# Shaping a minibinder against a CinA domain protein

The target was the competence/damage-inducible protein CinA domain protein from Porphyromonas, possibly a single domain of it. The site spanned an N-terminal helix, a C-terminal helix and a neighbouring strand.

Target sequence: MDNPVISELAKLLTERGLTLATAESCTGGTIASALTHCPGTSTFFRGSVVAYQNDIKIRLLGVSQADIESHTVVSEPVARSMAVGVCRLLDANIGIATTGIAGPSGGSDLVPVGTVWIALVIGEDTFAHCLHLSGTREEVIAQATDQALLTIFDLCKNKL

Starting binder, 84 residues: GPPRTIEEAVAFLPEQLRDGQVLSPLRAFRERFSDEEIEEIAERGRELAKRLAEEEGMSKSEADNYLFNFRLFRLALRYFEPRR

Here is the predicted structure of the unmutated complex.
């Protein structure tokens, strides 16, 4: 899988001496896996937390129980907290988080299958974006992974 | 049905990108149009989306998020091969 986005991101972060961490729920580690295919990943990539359960999000990433109860675990506040939390936990300059419903089950009227929140911390800014992806479980995960990588690259390119 | 002309695609793309999914529409457009044509469709579609956002009364934040999808679509066109 040749993905110029990852190699360009690696060049940018390495040149700037900046580091990246990932906090993954629905994507299950596929963002981290994609990044590690790039030679020299240890130069910029601090690591990942696969926070697949609510209590892991709370304990490791500092997600609040109140936010989960008020907004659901697949929500903007939770995604933002995951991204901030992973930067703090892993001592990274940039953090990205994913939380969503890959399916085929687990959705609701409020949060249908295919809903994925992406959040990113870069510098002094945070960003969040909601995706409504379609397809099988595997297709939703793959699309969320690719769109997370695009989001990291775009925002780093435009902010750095 | 799927758009068959550039004009139809320009009108179609804003609706397809509302949900933030950029890779599925890109794959579909590549079956019909060259990457150069898709770049034109994206630029003209973005201008249409700006008008739609104003007409619908989107907040600046909502409009910025909507238009962000076009930026990602063009970035994907440049850097991603479609999956099969």
């Amino acid at each position: 899988m040749d993905n110029p986005v990852i190699s360009e991101l690696a060049k940018l972060l390495t040149e700037r001496g900046l580091t990246l961490a990932t906090a993954e729920s629905c994507t299950g580690g596929t963002i981290a896996s994609a990044l590690t295919h790039c030679p020299g990943t240890s130069t910029f990539f601090r690591g990942s937390v696969v926070a697949y359960q609510n209590d892991i999000k709370i304990r490791l990433l500092g997600v609040s129980q109140a936010d989960i109860e008020s907004h659901t675990v697949v929500s903007e506040p939770v995604a933002r907290s995951m991204a901030v939390g992973v930067c703090r936990l892993l001592d990274a300059n940039i953090g990205i988080a994913t939380t969503g419903i890959a399916g085929p089950s687990g959705g609701s009227d409020l949060v249908p299958v295919g809903t994925v929140w992406i959040a990113l911390v870069i510098g002094e800014d945070t960003f969040a974006h909601c995706l409504h992806l379609s397809g099988t479980r595997e297709e939703v995960i793959a699309q969320a992974t690719d769109q997370a990588l695009l989001t990291i690259f775009d925002l780093c390119k435009n902010k750095l | 049905g799927p758009p068959r002309t550039i004009e139809e695609a320009v009108a179609f793309l804003p609706e397809q990108l509302r949900d933030g999914q950029v890779l599925s529409p890109l794959r579909a457009f590549r079956e019909r149009f060259s990457d150069e044509e898709i770049e034109e469709i994206a630029e003209r579609g973005r201008e249409l989306a700006k008008r739609l956002a104003e007409e619908e009364g989107m907040s600046k934040s909502e409009a910025d998020n909507y238009l962000f999808n076009f930026r990602l679509f063009r970035l994907a066109l440049r850097y991603f091969e479609p999956r099969r």

All structures and binding effects described here were inferred by computation, and none was measured. Every mutation was made in the binder and compared with the current lead, initially the starting design.

## The helical contact surface

The first design changed tyrosine 79 to leucine in the binder's fourth helix, where the ring lay against target Val5, Glu8 and Phe153. It ranked lower. Leucine kept Val5 and Phe153 but lost Glu8, perhaps a cost of its shorter reach in this setting.

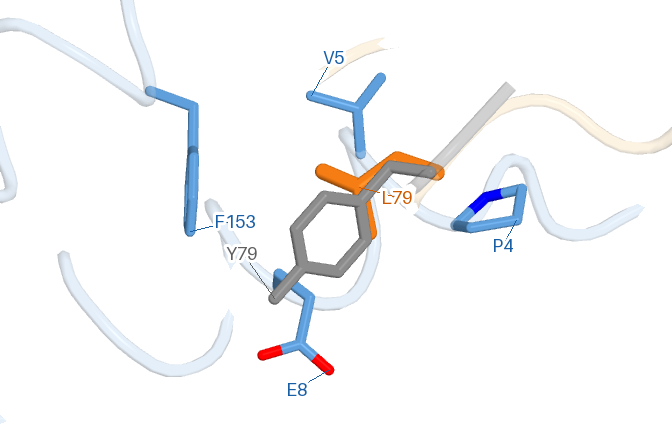
Tyrosine 79 to leucine near target Val5, Glu8 and Phe153, with the old side chain gray, the new one orange and target residues blue. In every panel, a dashed line is a polar contact in that particular model; only those that persist from model to model count as bonds in the text.

Next came leucine 23 to alanine, in the second helix, with arginine 71 to glutamate, in the fourth. The leucine had touched target Asp146, and the arginine had formed a salt bridge with target Asp154. This design ranked far lower, and no reliable binding geometry emerged. Lost packing and repulsion between carboxylates were both plausible causes, but could not be separated.

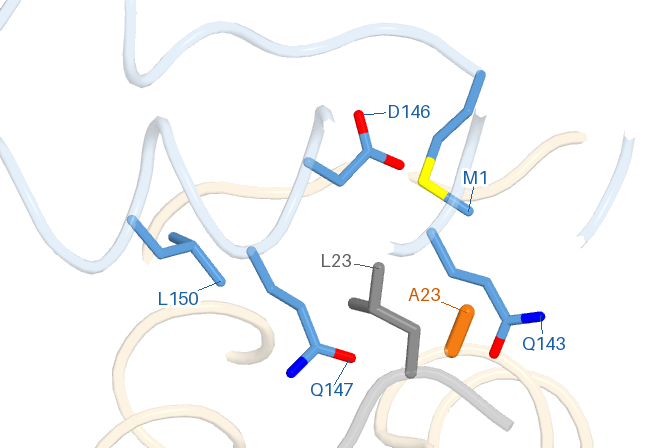
Leucine 23 to alanine near target Asp146, Gln147 and Leu150.

In the fourth helix, leucine 75 to isoleucine altered a side chain nestled against target Leu150, Phe153 and Asp154. The modelled interaction got weaker. Isoleucine retained only Phe153, suggesting that branching next to the backbone fitted this surface poorly.

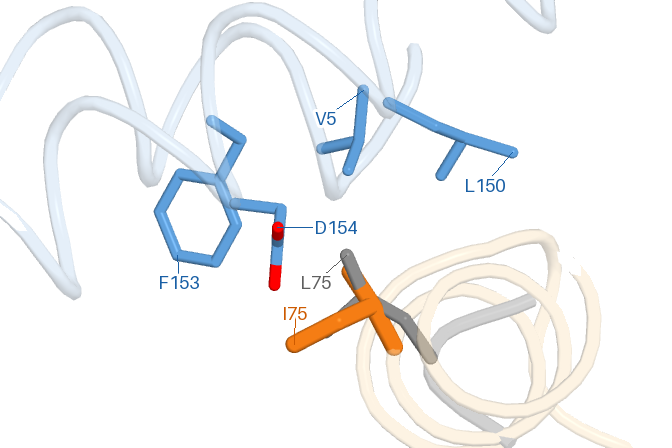
Leucine 75 to isoleucine beside target Leu150, Phe153 and Asp154.

One turn away, leucine 72 to valine shortened a residue touching target Leu150 and Asp154. The result was a poorer predicted binder. Valine still met Leu150 but was apparently too short to reach Asp154.

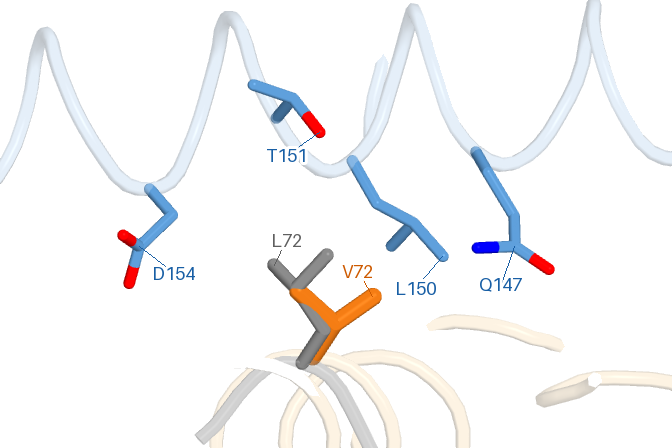
Leucine 72 to valine beside target Leu150 and Asp154.

Valine 22 to isoleucine enlarged a second-helix residue that rested on target Gln147 and hydrogen-bonded to it through the backbone. The design ranked lower. Both interactions survived, but binder Leu72 lost target Leu150 while binder Phe68 gained target Leu155, so the extra carbon may have shifted the neighbouring packing.

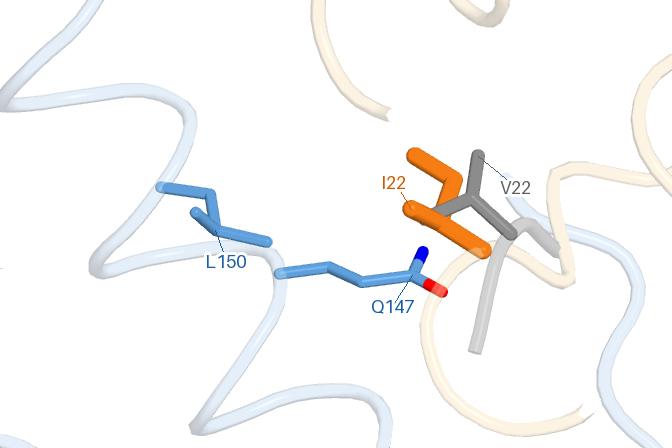
Valine 22 to isoleucine near target Gln147 and Leu150.

## The strand edge and the binder's loops

Asparagine 65 to tyrosine replaced a fourth-helix residue lying against target His129. The mutation was predicted to destabilize the complex. Tyrosine kept that contact and bonded to the backbone of target Cys130, but binder Asn69 lost its hydrogen bond to His129. The bulky ring may have disturbed this polar pairing.

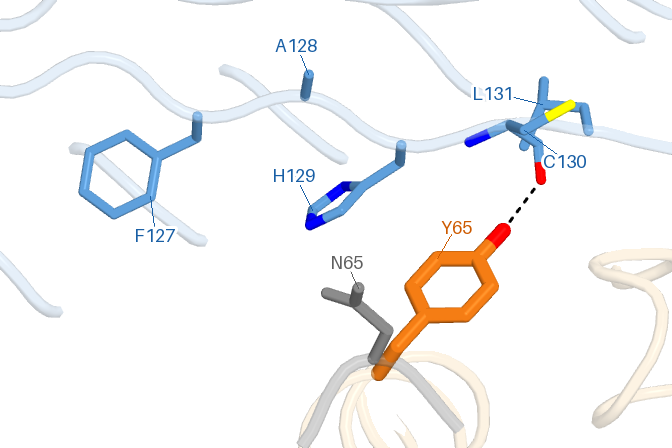
Asparagine 65 to tyrosine near target His129 and Cys130.

Aspartate 19 to glutamate lengthened a loop residue that touched target His132 and shared a backbone-to-backbone hydrogen bond with it. The modelled interaction weakened. Both contacts persisted, and although binder Gln21 slipped off target Leu133, the cause remained unclear.

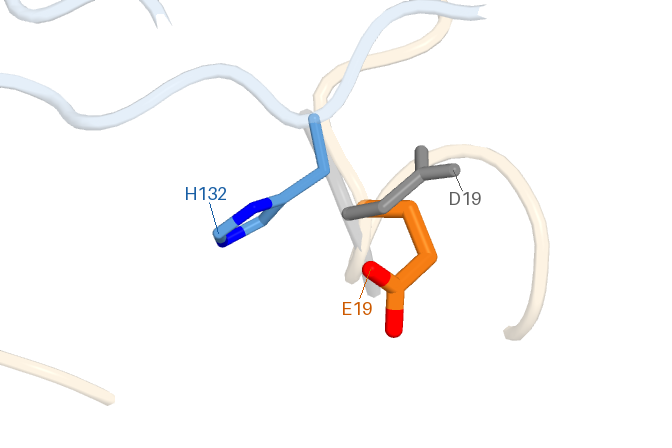
Aspartate 19 to glutamate beside target His132.

In the binder's tail, arginine 83 to tryptophan changed a residue with no consistent target partner. This was predicted to be damaging. Tryptophan reached target Asp146, but covering a carboxylate with a large ring may have been a poor exchange for water.

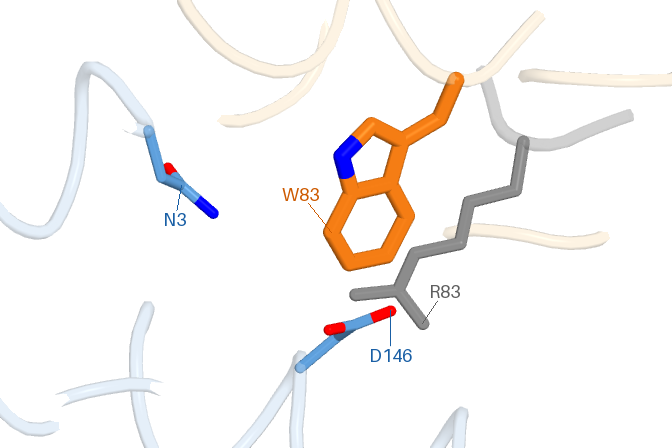
Arginine 83 to tryptophan near target Asn3 and Asp146, with the old binder laid onto the new pose.

Glutamine 21 to asparagine shortened a loop residue that touched target Leu133 and hydrogen-bonded to target Ser134 and Gln143. The design ranked higher and became the current lead. Asparagine gave up Leu133 and Ser134, and now rested on Gln143 while still bonding to it. The shorter amide may have fitted the loop with less strain.

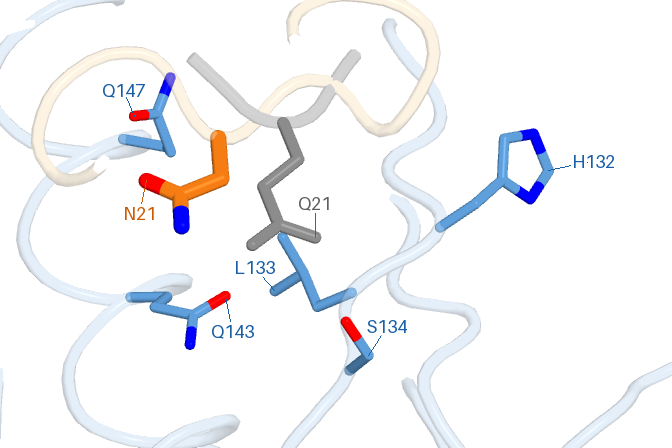
Glutamine 21 to asparagine near target Leu133, Ser134 and Gln143.

## The helical face and its margins

Tyrosine 79 to leucine was then made in the new lead, where the ring touched target Glu8, Phe153 and Lys157. Here it was predicted to be advantageous and was carried forward. Leucine lay against target Val5 and Phe153, and binder Phe80 gained target Pro4. Unlike the starting tyrosine, this one had lacked the Val5 contact, which may explain why the same mutation now helped.

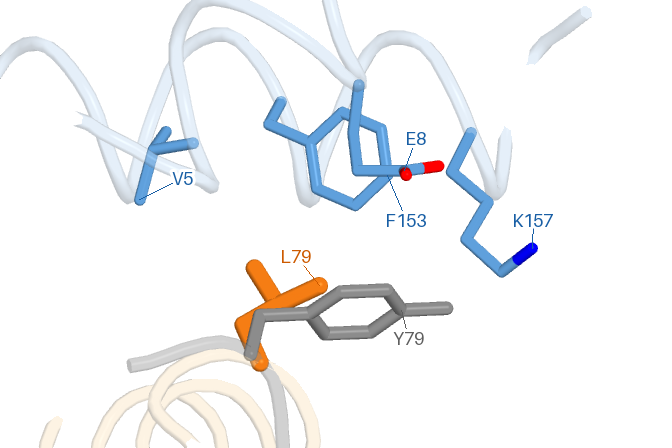
Tyrosine 79 to leucine among target Val5, Glu8, Phe153 and Lys157.

Leucine 23 to methionine altered a side chain that now touched both Asp146 and Leu150 of the target. The ranking hardly moved, and leucine stayed. Methionine kept only Asp146, but binder Ala76 regained Leu150 and binder Val22 settled against target Gln147, possibly compensating.

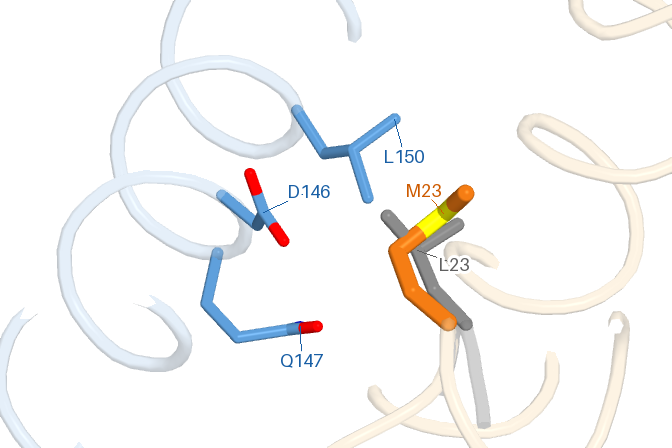
Leucine 23 to methionine near target Asp146 and Leu150.

The next design combined aspartate 19 to glycine with asparagine 65 to glycine. Asp19 had touched and backbone-bonded to target His132, while Asn65 had hydrogen-bonded to target His129 and Cys130. The modelled interaction got stronger, making this the current lead. Gly19 preserved the backbone bond, Gly65 merely grazed His129, and binder Asn21 lost its bond to target Gln143. Less bulk along the strand may have eased the fit, though neither mutation could be credited alone.

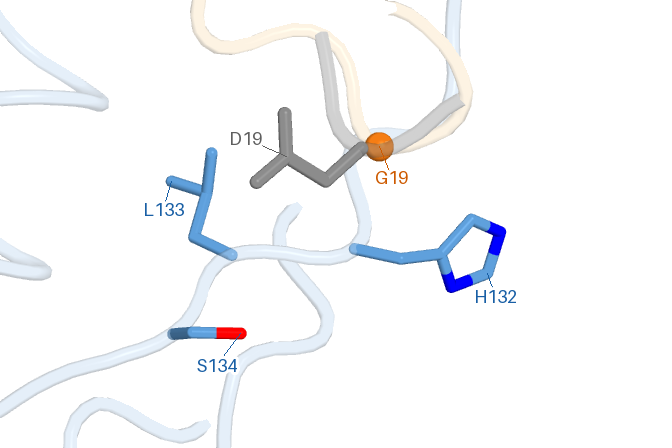
Aspartate 19 to glycine near target His132, Leu133 and Ser134.

Leucine 23 to methionine was tried in this background too, with leucine still touching target Asp146 and Leu150. It was predicted to be tolerated, without displacing the lead. Methionine again lost Leu150. Binder Val22 moved from target Gln147 to Leu150 and binder Asn69 bonded to Gln147, apparently an even trade.

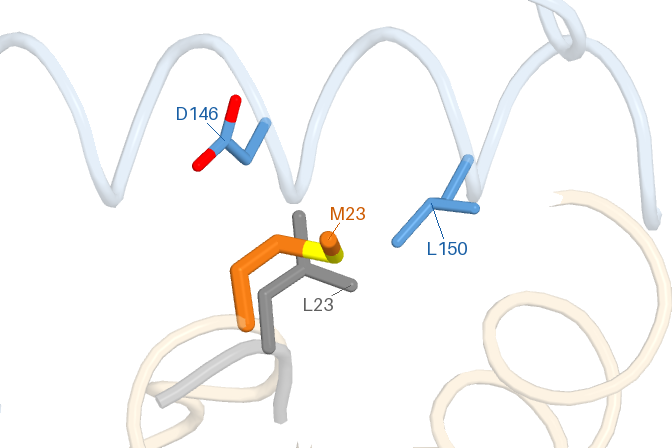
Leucine 23 to methionine beside target Asp146 and Leu150.

Leucine 75 to phenylalanine placed a ring where leucine had met target Leu150, Phe153 and Asp154. This gave a poorer predicted binder. The ring reached target Lys157 but left Leu150, and the backbones of binder Gly20 and Val22 lost their bonds to target Gln147. As with isoleucine, the shape seemed less suited to the site than leucine's.

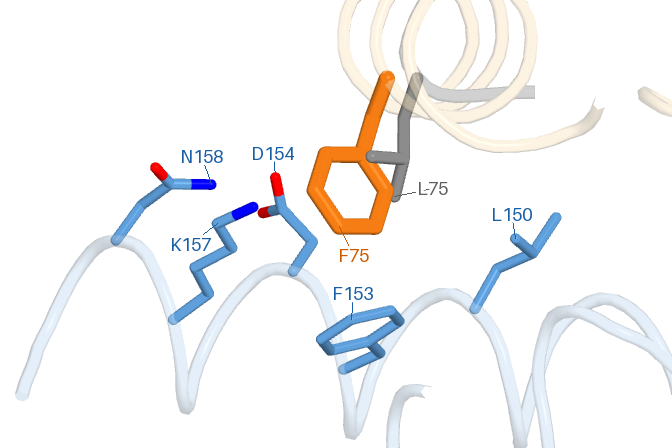
Leucine 75 to phenylalanine near target Leu150, Phe153, Asp154 and Lys157.

## The periphery and the fourth helix

Glutamate 47 to alanine changed a third-helix residue that made no lasting contact with the target. The design ranked about level and was not kept. Alanine also stayed clear of the target, which probably explained the indifference.

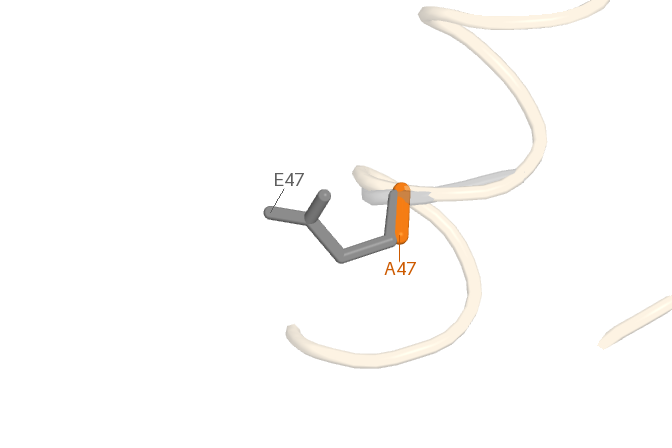
Glutamate 47 to alanine, with no target residue close enough to be drawn.

Leucine 23 to methionine was next paired with phenylalanine 80 to tyrosine. The leucine had touched target Asp146 and Leu150, and the phenylalanine, in the tail loop, target Pro4 and Val5. Predicted binding was essentially unchanged, so the lead stood. Methionine lost Leu150, while tyrosine kept the old contacts and hydrogen-bonded to target Asn3. Such an exposed bond may have offered little over bonding to water.

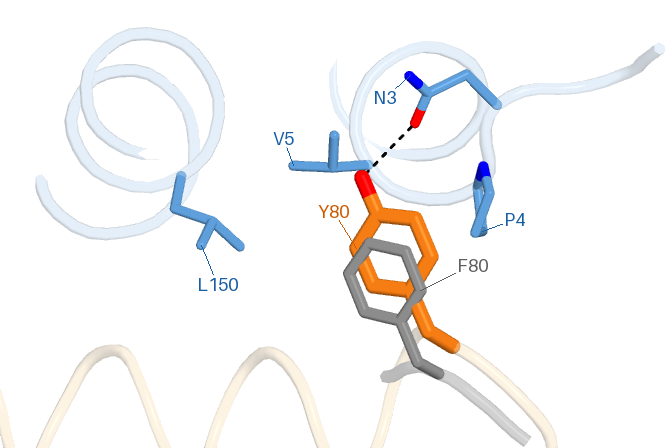
Phenylalanine 80 to tyrosine near target Asn3, Pro4 and Val5.

Phenylalanine 68 to tyrosine added a hydroxyl to a fourth-helix ring lying against target Phe127, His129 and Thr151. The mutation was predicted to be tolerated but was not adopted. Tyrosine left Thr151 and hydrogen-bonded to target Asp154. That gain may have been offset as binder Val22 lost target Gln147 and binder Leu23 lost target Leu150.

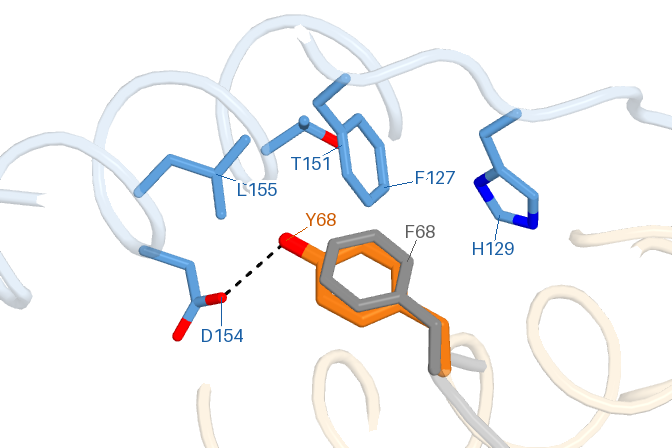
Phenylalanine 68 to tyrosine near target Phe127, His129, Thr151 and Asp154.

Another design joined leucine 23 to methionine with asparagine 69 to tryptophan. Leu23 had touched target Asp146 and Leu150, and Asn69, in the fourth helix, had hydrogen-bonded to target His129. The design ranked far lower. Methionine kept only Asp146, and tryptophan pressed against target His129 and Leu131 without the hydrogen bond. Since methionine alone had been neutral, the bulky tryptophan was the likelier cause, although it was never tested separately.

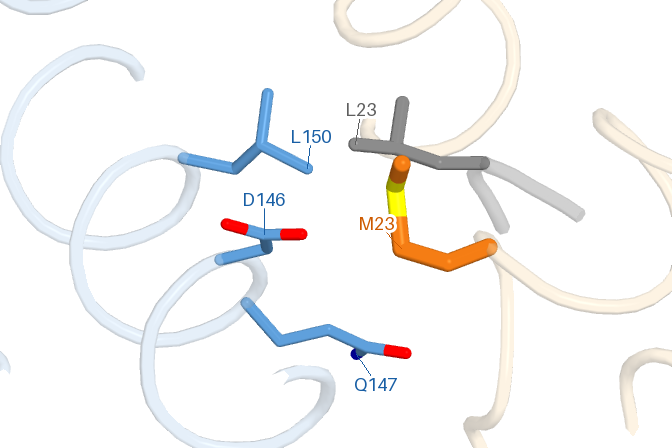
Leucine 23 to methionine near target Asp146, Gln147 and Leu150.

## The interface as a whole

The best design carried glutamine 21 to asparagine, tyrosine 79 to leucine, aspartate 19 to glycine and asparagine 65 to glycine. It ranked far higher than the start, with a confidently predicted interface.

Final sequence: GPPRTIEEAVAFLPEQLRGGNVLSPLRAFRERFSDEEIEEIAERGRELAKRLAEEEGMSKSEADGYLFNFRLFRLALRLFEPRR

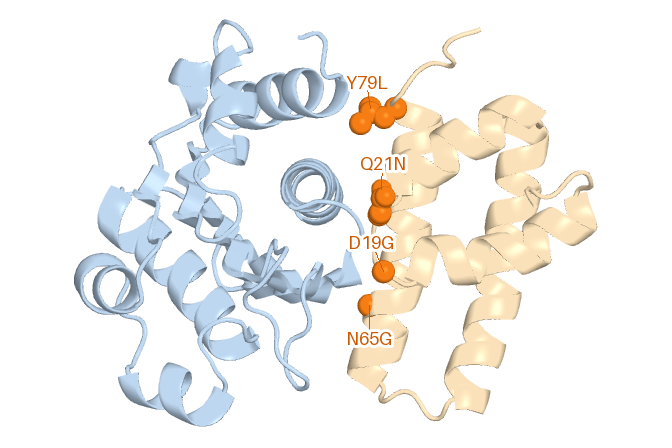
The final complex, with the target pale blue, the binder pale orange and side chains that differ from the start as orange spheres.

The predictions favored a closely fitted hydrophobic core, with binder leucines 72 and 75 over target Leu150 and a leucine or methionine at 23. Leucine at 79 suited target Val5 and Phe153 once binder Asn21 was present. Either phenylalanine or tyrosine served at 68, against target Phe127 and His129, and at 80, against target Pro4 and Val5.

Around this core, the favored design kept binder Arg71 opposite target Asp154 and binder Asn69 bonded to target His129. Its backbone at 19, 20 and 22 bonded to target His132 and Gln147, with compact side chains nearby and glycines favored as a pair at 19 and 65. The predictions argued against added bulk at 19, 22, 65, 83 and probably 69, against reshaping leucines 72 and 75, and against combining a truncation at 23 with a charge reversal at 71.